# A nanobody against a CdiI immunity protein

A tyrosine on one of the target's helices offers a binder both an aromatic surface and a hydroxyl group. It belongs to a nonpolar patch, bordered by acidic residues, on a CdiI immunity protein domain-containing protein from Alcaligenaceae.

Target sequence: MTTSYEDFVSALEYLVAIEPDPKAYDDDMDEYDRIMAPFEADIDKAHATIRAFGQQIAPQGLEHMQDVLQQLLAQQTDQKSVSIMRSKINWHWDGCGEWLG

Starting nanobody: QVQLQESGGGLVQAGGSLRLSCAASGRTDDIGIEGWFRQAPGKEREFVAAILVRLGEEKYVDSVKGRFTISRDNSKNTVYLEMNSLKPEDTAVYYCGAITYNQTDYDGTTYTVYWGQGTQVTVSS

Numbering is sequential along each chain and follows no antibody scheme. All structures and effects on binding described here are computed predictions, not measurements.

The tyrosine is target Tyr14, which the binder meets with CDR2 residues Leu52, Leu55 and Glu57. Binder Ile33 and Ile99 cover target Ile35 and Met36, while binder Lys59 forms a salt bridge with target Asp42. Each step mutates the best design so far.

## Step 1: Y101H+Y111K

The predicted effect of Y101H+Y111K is negative. In CDR3, Tyr101 lies against target Ile18 and Pro20 and hydrogen-bonds to the Ile18 backbone. Histidine bonds to the target's Ala17 backbone instead and leaves Ile18, while Lys111 gives up the tyrosine's contact with target Tyr32. Either loss of nonpolar contact could matter, and neither mutation is kept.

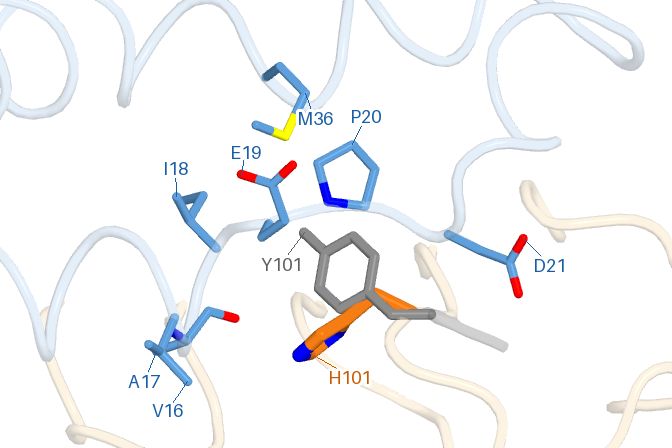
Y101H is shown with the old side chain in gray, the new one in orange and target residues, including Ala17, Ile18 and Pro20, in blue. Each close-up shows one of several predicted models, with close polar atoms joined by dashes; the discussion ignores those that don't recur across predictions.

## Step 2: T109P+T110R

T109P+T110R is predicted to be tolerated, with no clear gain. Both CDR3 threonines only graze a target loop. Pro109 makes no lasting contact, whereas Arg110 meets target Ala24 and forms a salt bridge with Asp21. At the rim of a site, water may offset much of such a bridge's value. The starting design stays.

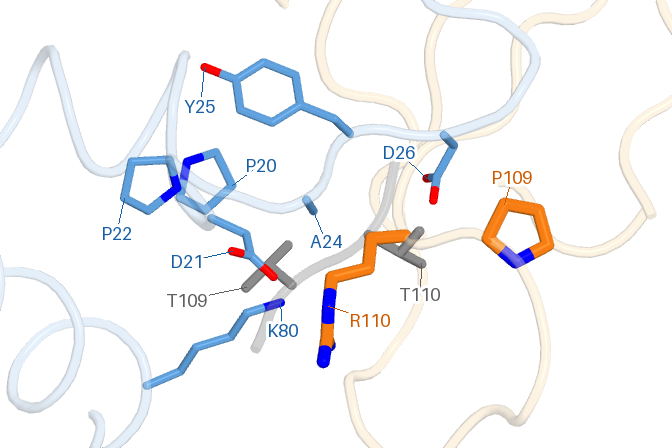
T109P+T110R appears beside the target loop containing Asp21, Ala24 and Tyr25.

## Step 3: L55D+T110L

L55D+T110L is predicted to weaken binding greatly. Binder Leu55 covers target Tyr14 and Ala17, but aspartate merely brushes Tyr14. Binder Leu110 picks up target Lys23, and binder Tyr101 loses its packing against target Ile18. A charge placed against a nonpolar surface is the likelier cause, and the pair is dropped.

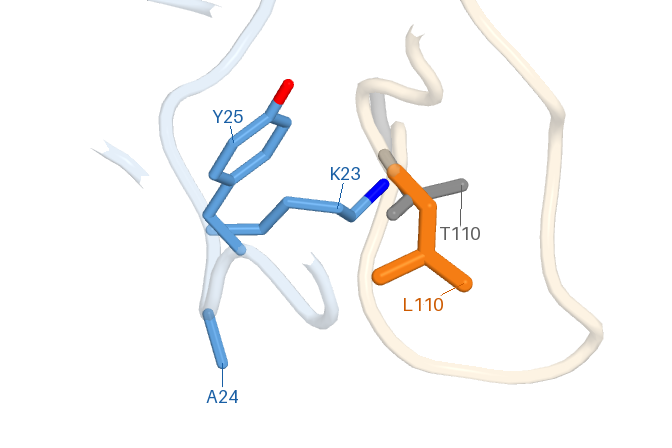
T110L is shown with target Lys23, Ala24 and Tyr25.

## Step 4: T104S+V113I

The predicted effect of T104S+V113I is neutral. CDR3 position 104 stays clear of the target. The larger Ile113 retains target Glu31 and Tyr32 and adds Ile35 and Asp27, the latter with a backbone hydrogen bond. Binder Ile33, Phe37 and Tyr101 lose some contact, however, which may cancel the gain. Neither mutation is adopted.

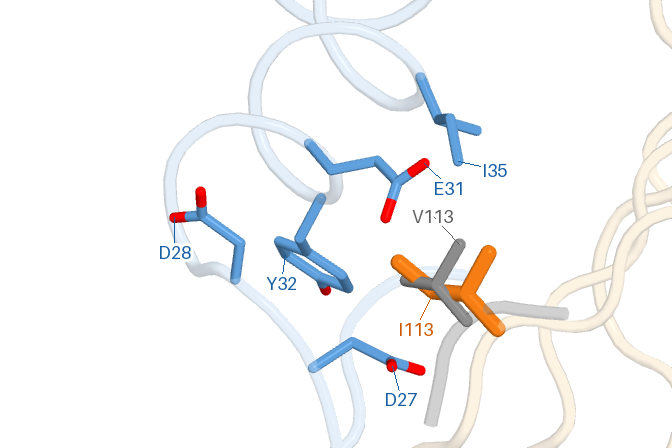
V113I is drawn among target Asp27, Glu31, Tyr32 and Ile35.

## Step 5: D30Q+D105E

D30Q+D105E leaves predicted binding about the same. Neither position 30 in CDR1 nor 105 in CDR3 engages the target steadily, before or after. A backbone hydrogen bond appears between binder Thr109 and target Asp21 without evident benefit, and the starting design remains.

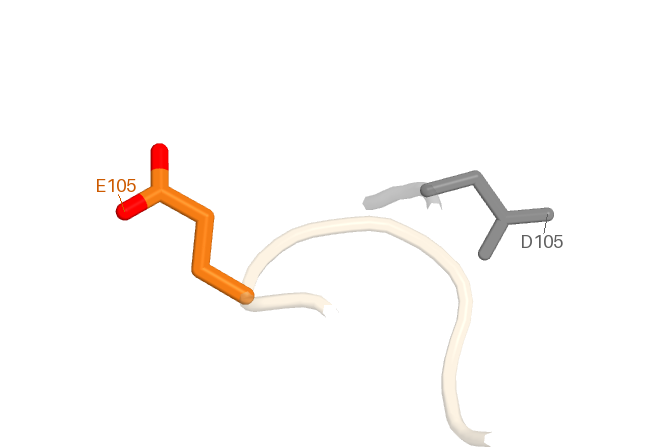
D105E is shown with the old binder laid onto the new pose and no target residue near enough to draw.

## Step 6: K59L+D105W

K59L+D105W is predicted to be severely damaging and is discarded. In CDR2, Lys59 lays its chain along target Pro38 and Phe39 and pairs its charge with Asp42. Leucine cannot form that salt bridge. The variant cannot be placed reliably on the target, so this explanation is tentative, and Trp105 may contribute.

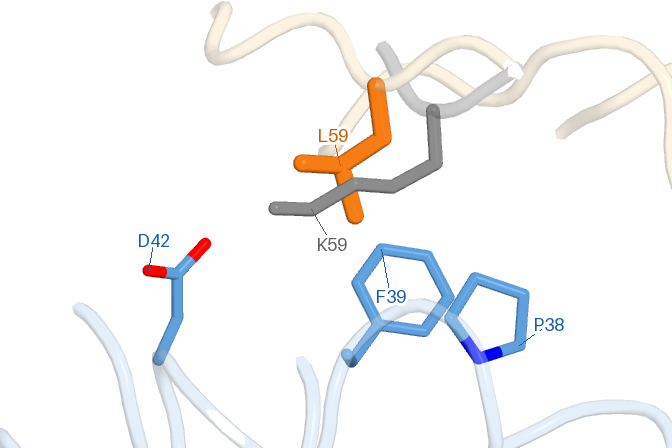
K59L appears with target Pro38, Phe39 and Asp42.

## Step 7: G32R+D105R

For G32R+D105R, the predicted effect is strongly negative. Neither original residue holds the target. Arg32 in CDR1 skims target Val16 and Ala17, Arg105 stays free, and binder Tyr111 gains target Ala24 and Met29. These contacts do not explain the result. Both arginines are left behind.

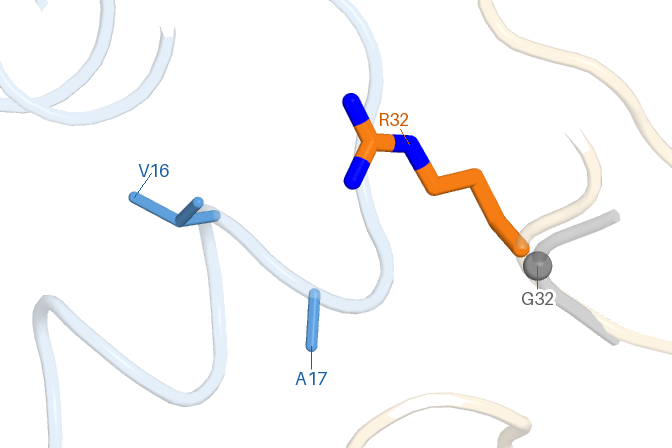
G32R is shown next to target Val16 and Ala17.

## Step 8: L55S+D105N

L55S+D105N is predicted to weaken binding sharply and is not kept. The modelled complex is too uncertain to read new contacts from. Since binder Asp105 has no steady partner, suspicion falls on Ser55, probably too small and polar to replace leucine against target Tyr14 and Ala17.

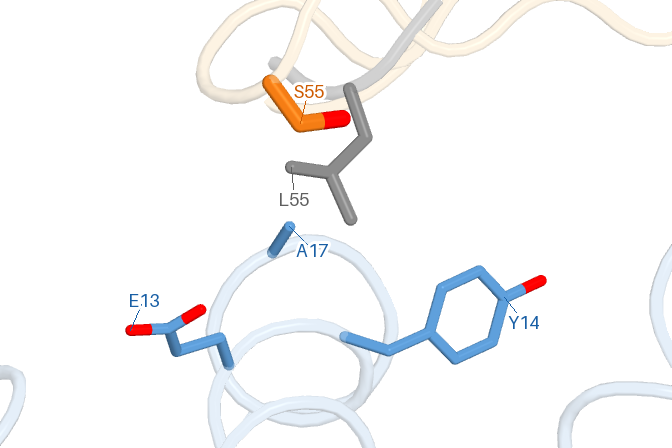
L55S is drawn with target Glu13, Tyr14 and Ala17.

## Step 9: K59I+I99W

K59I+I99W has a large negative predicted effect, and no dependable binding geometry emerges. Ile59 removes the charge that pairs with target Asp42. In CDR3, tryptophan may overfill the space Ile99 occupies against target Tyr32, Ile35 and Met36. The two causes cannot be separated, and the starting design stands.

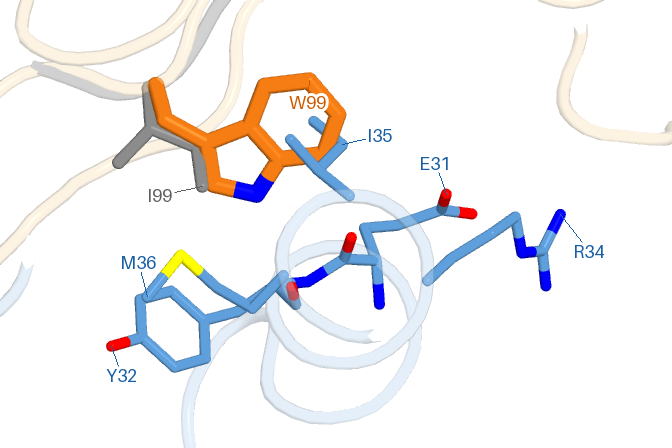
I99W is shown near target Tyr32, Ile35 and Met36, with the variant laid onto the earlier design's pose.

## Step 10: E57I+I99L

E57I+I99L is predicted to strengthen binding. Binder Glu57 hydrogen-bonds to target Tyr14 and touches Phe39, but sits near the like charge of Asp42. Isoleucine keeps only nonpolar contact with Tyr14, and relief of the repulsion may outweigh the lost bond. Leu99 meets the same target residues as Ile99, with some rearrangement around binder Ile33 and Val113. Either mutation could contribute, and both are carried forward.

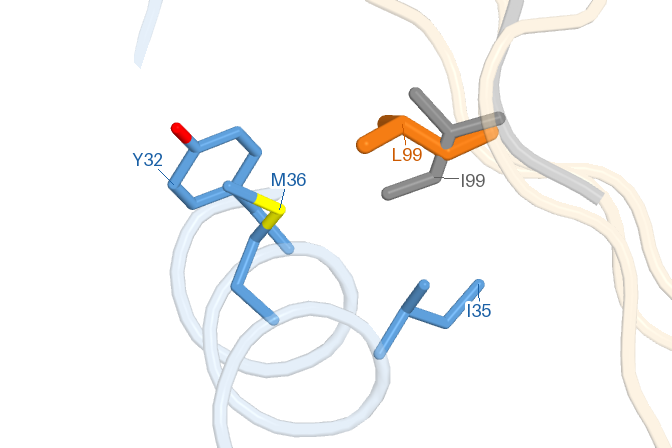
I99L appears against target Tyr32, Ile35 and Met36.

## Step 11: Q103K+G108A

Q103K+G108A is predicted to make little difference. In CDR3, Gln103 hardly reaches target Lys80, while Lys103 forms a salt bridge with target Asp21, which binder Ala108 also grazes. As in step 2, pairing with this aspartate brings no clear return, and the mutations are set aside.

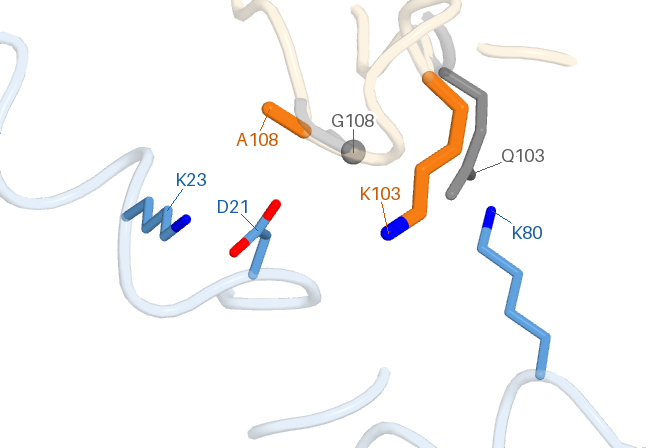
Q103K+G108A is shown with target Asp21, Lys23 and Lys80.

## Step 12: L52V+R54K

L52V+R54K is predicted to be damaging. Binder Leu52 spans target Tyr14, Ala17 and Ile18, whereas the shorter valine contacts only Phe39. In the best design so far, Arg54 rests on target Ala17, forms a salt bridge with Asp78 and hydrogen-bonds to Ser81; lysine retains just a trace of the Ala17 contact. Either loss could be responsible, and the pair is dropped.

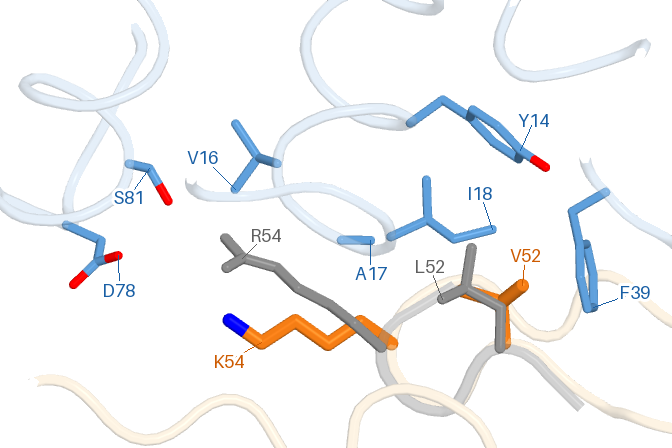
L52V+R54K is drawn with target Tyr14, Ala17, Ile18, Phe39, Asp78 and Ser81.

## Step 13: L55F+L99W

The predicted effect of L55F+L99W is strongly negative. Aromatic rings replace the leucines facing target Tyr14 and Ala17 on one side and Tyr32, Ile35 and Met36 on the other. As with the earlier Trp99 variant, the binder finds no trustworthy placement, so crowding is only a plausible guess. Both leucines stay.

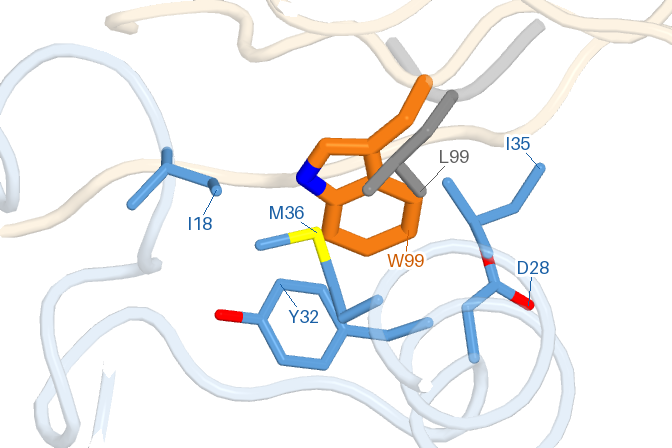
L99W appears among target Ile18, Tyr32, Ile35 and Met36.

## Step 14: I33L+T109N

I33L+T109N is predicted to weaken binding and is not adopted. In CDR1, Leu33 keeps target Ile18 and Phe39 but loses Ile35, and binder Lys59 slips off target Pro38. Position 109 touches target Asp21 either way. The branching of isoleucine may therefore fit position 33 better than that of its isomer.

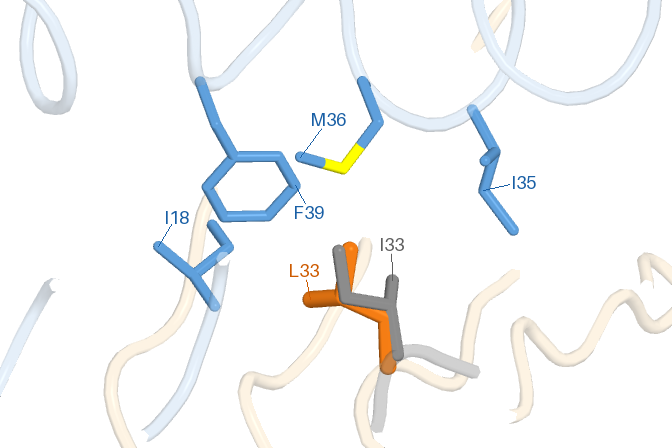
I33L is shown with target Ile18, Ile35, Met36 and Phe39.

## Step 15: L55N+Y111F

L55N+Y111F is predicted to be highly damaging. Asn55 makes only glancing contact with target Tyr14 and Ala17. Binder Phe111 keeps target Tyr32 and adds Asp26 and Met29, while binder Thr109 leaves target Asp21. Together with the aspartate and serine variants, this suggests that polarity suits position 55 poorly. The pair is discarded.

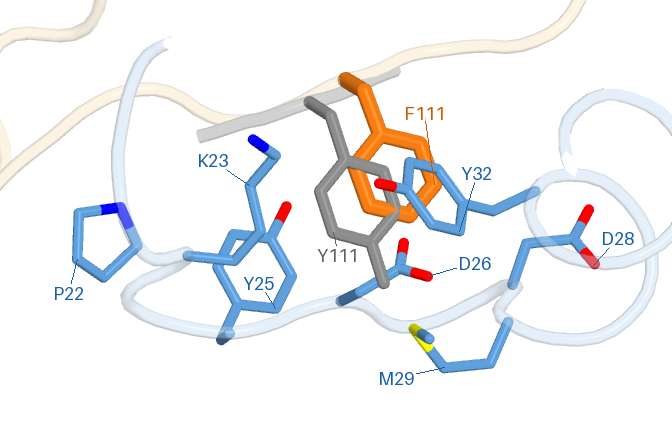
Y111F is drawn near target Tyr25, Asp26, Met29 and Tyr32.

## Step 16: G32V+T110R

G32V+T110R is predicted to be advantageous, and both mutations are kept. Neither position previously has a steady partner; now Val32 lightly touches target Ala17 and Ile18, and Arg110 brushes target Ala24 and Tyr25. Binder Leu52 gains target Phe39, while binder Thr109 loses target Asp21. These modest changes explain little. Valine may restrain CDR1, and arginine may complement the acidic surroundings.

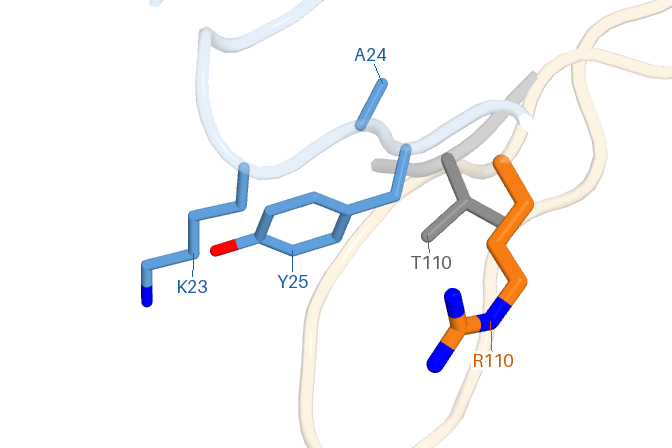
T110R appears beside target Lys23, Ala24 and Tyr25.

## Step 17: L52Y+L99E

L52Y+L99E is predicted to weaken binding drastically. Both leucines lie on the nonpolar patch, but the variant is modelled in a different pose. Tyr52 meets target Leu62, Asp94 and the Gly97 backbone, and Glu99 skims the target's C-terminal end. Bulk at 52, charge at 99 or both probably spoil the original fit. Neither is kept.

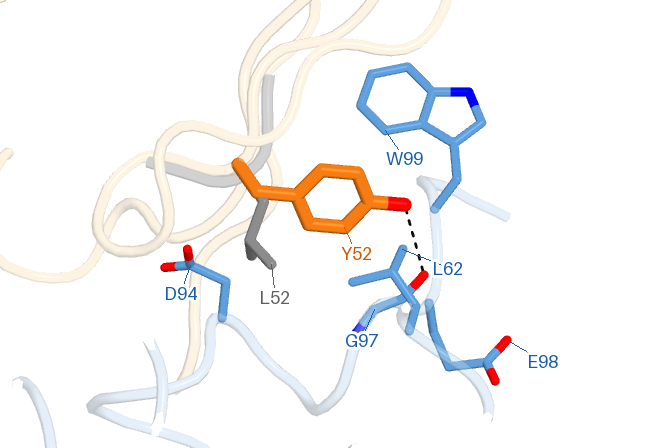
L52Y is shown near target Leu62, Asp94 and Gly97, with the old binder laid onto the new pose.

## Step 18: R54K+Y111K

The predicted effect of R54K+Y111K is positive, making this the best design so far. Lys54 preserves the contact with target Ala17. Where Tyr111 touches target Pro20 and Tyr32, Lys111 lies along Ala24, Asp26 and Tyr32, and its backbone hydrogen-bonds to those of Tyr25 and Asp27. Binder Val32 and Tyr101 also gain contact with this loop, so a closer fit there may explain the result. Each mutation appeared earlier in an unfavorable pair, which suggests that partners and background matter.

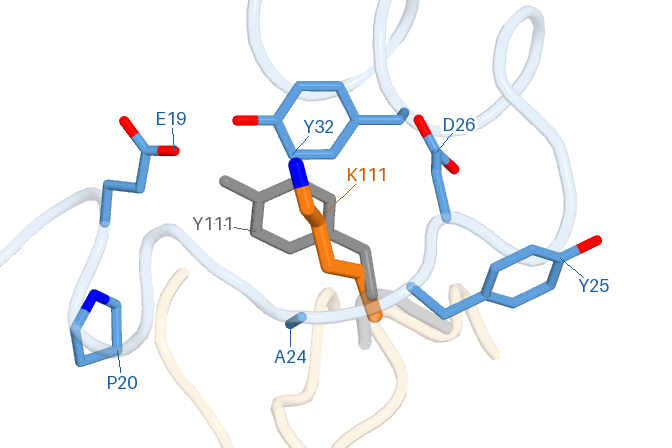
Y111K is drawn with target Pro20, Ala24, Tyr25, Asp26 and Tyr32.

## Step 19: L55F+I57E

L55F+I57E is predicted to weaken binding and is dropped. Phe55 keeps target Tyr14 and Ala17 and adds Glu13. Glu57 regains target Phe39 and the hydrogen bond to Tyr14, but again approaches Asp42. Charge repulsion would agree with step 10, although the phenylalanine may share the cost.

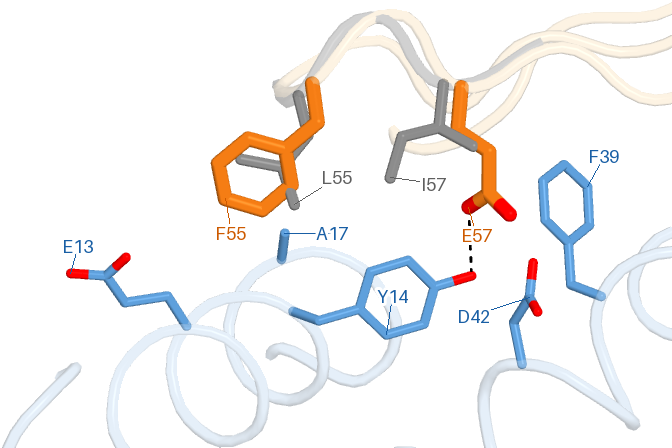
L55F+I57E appears with target Glu13, Tyr14, Ala17, Phe39 and Asp42.

## The resulting design: G32V+R54K+E57I+I99L+T110R+Y111K

The best design overall comes from step 18 and includes the mutations of steps 10 and 16. It is predicted to bind far better than the starting nanobody, and its interface is modelled with confidence.

Final sequence: QVQLQESGGGLVQAGGSLRLSCAASGRTDDIVIEGWFRQAPGKEREFVAAILVKLGIEKYVDSVKGRFTISRDNSKNTVYLEMNSLKPEDTAVYYCGALTYNQTDYDGTRKTVYWGQGTQVTVSS

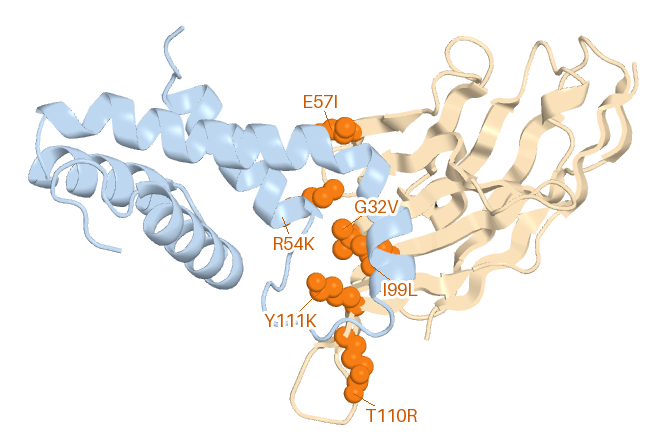
The whole final complex shows the target in pale blue and the binder in pale orange, with side chains that differ from the start as orange spheres.

## What this target wants from a binder

Because mutations come in pairs, preferences at single positions are inferences. The predictions favor medium-sized aliphatic side chains over the nonpolar patch. Binder Leu52, Leu55 and Ile57 surround target Tyr14, binder Ile33 spans target Ile18, Ile35 and Phe39, and binder Leu99 meets target Tyr32 and Ile35. Framework Phe37, Phe47 and Trp115 extend the contact along the target helix from Glu31 to Pro38.

At the acidic border, the predictions favor keeping binder Lys59 opposite target Asp42 and fitting CDR3 closely to the target loop. There, binder Tyr101 covers target Pro20, Asp21 and Ala24, binder Thr109 and Lys111 pair with the loop's backbone, and binder Arg110 forms a salt bridge with target Asp27. Val32 in CDR1 adds contact with target Ile18 and Pro20.

The predictions argue against polar residues at binder position 55, an acid at 57, loss of lysine at 59, and tryptophan or glutamate at 99. Variants with arginine at 32, leucine at 33, valine or tyrosine at 52, or histidine at 101 also fare worse. Added salt bridges to target Asp21 bring no clear predicted gain, so the fit of the nonpolar core deserves attention first.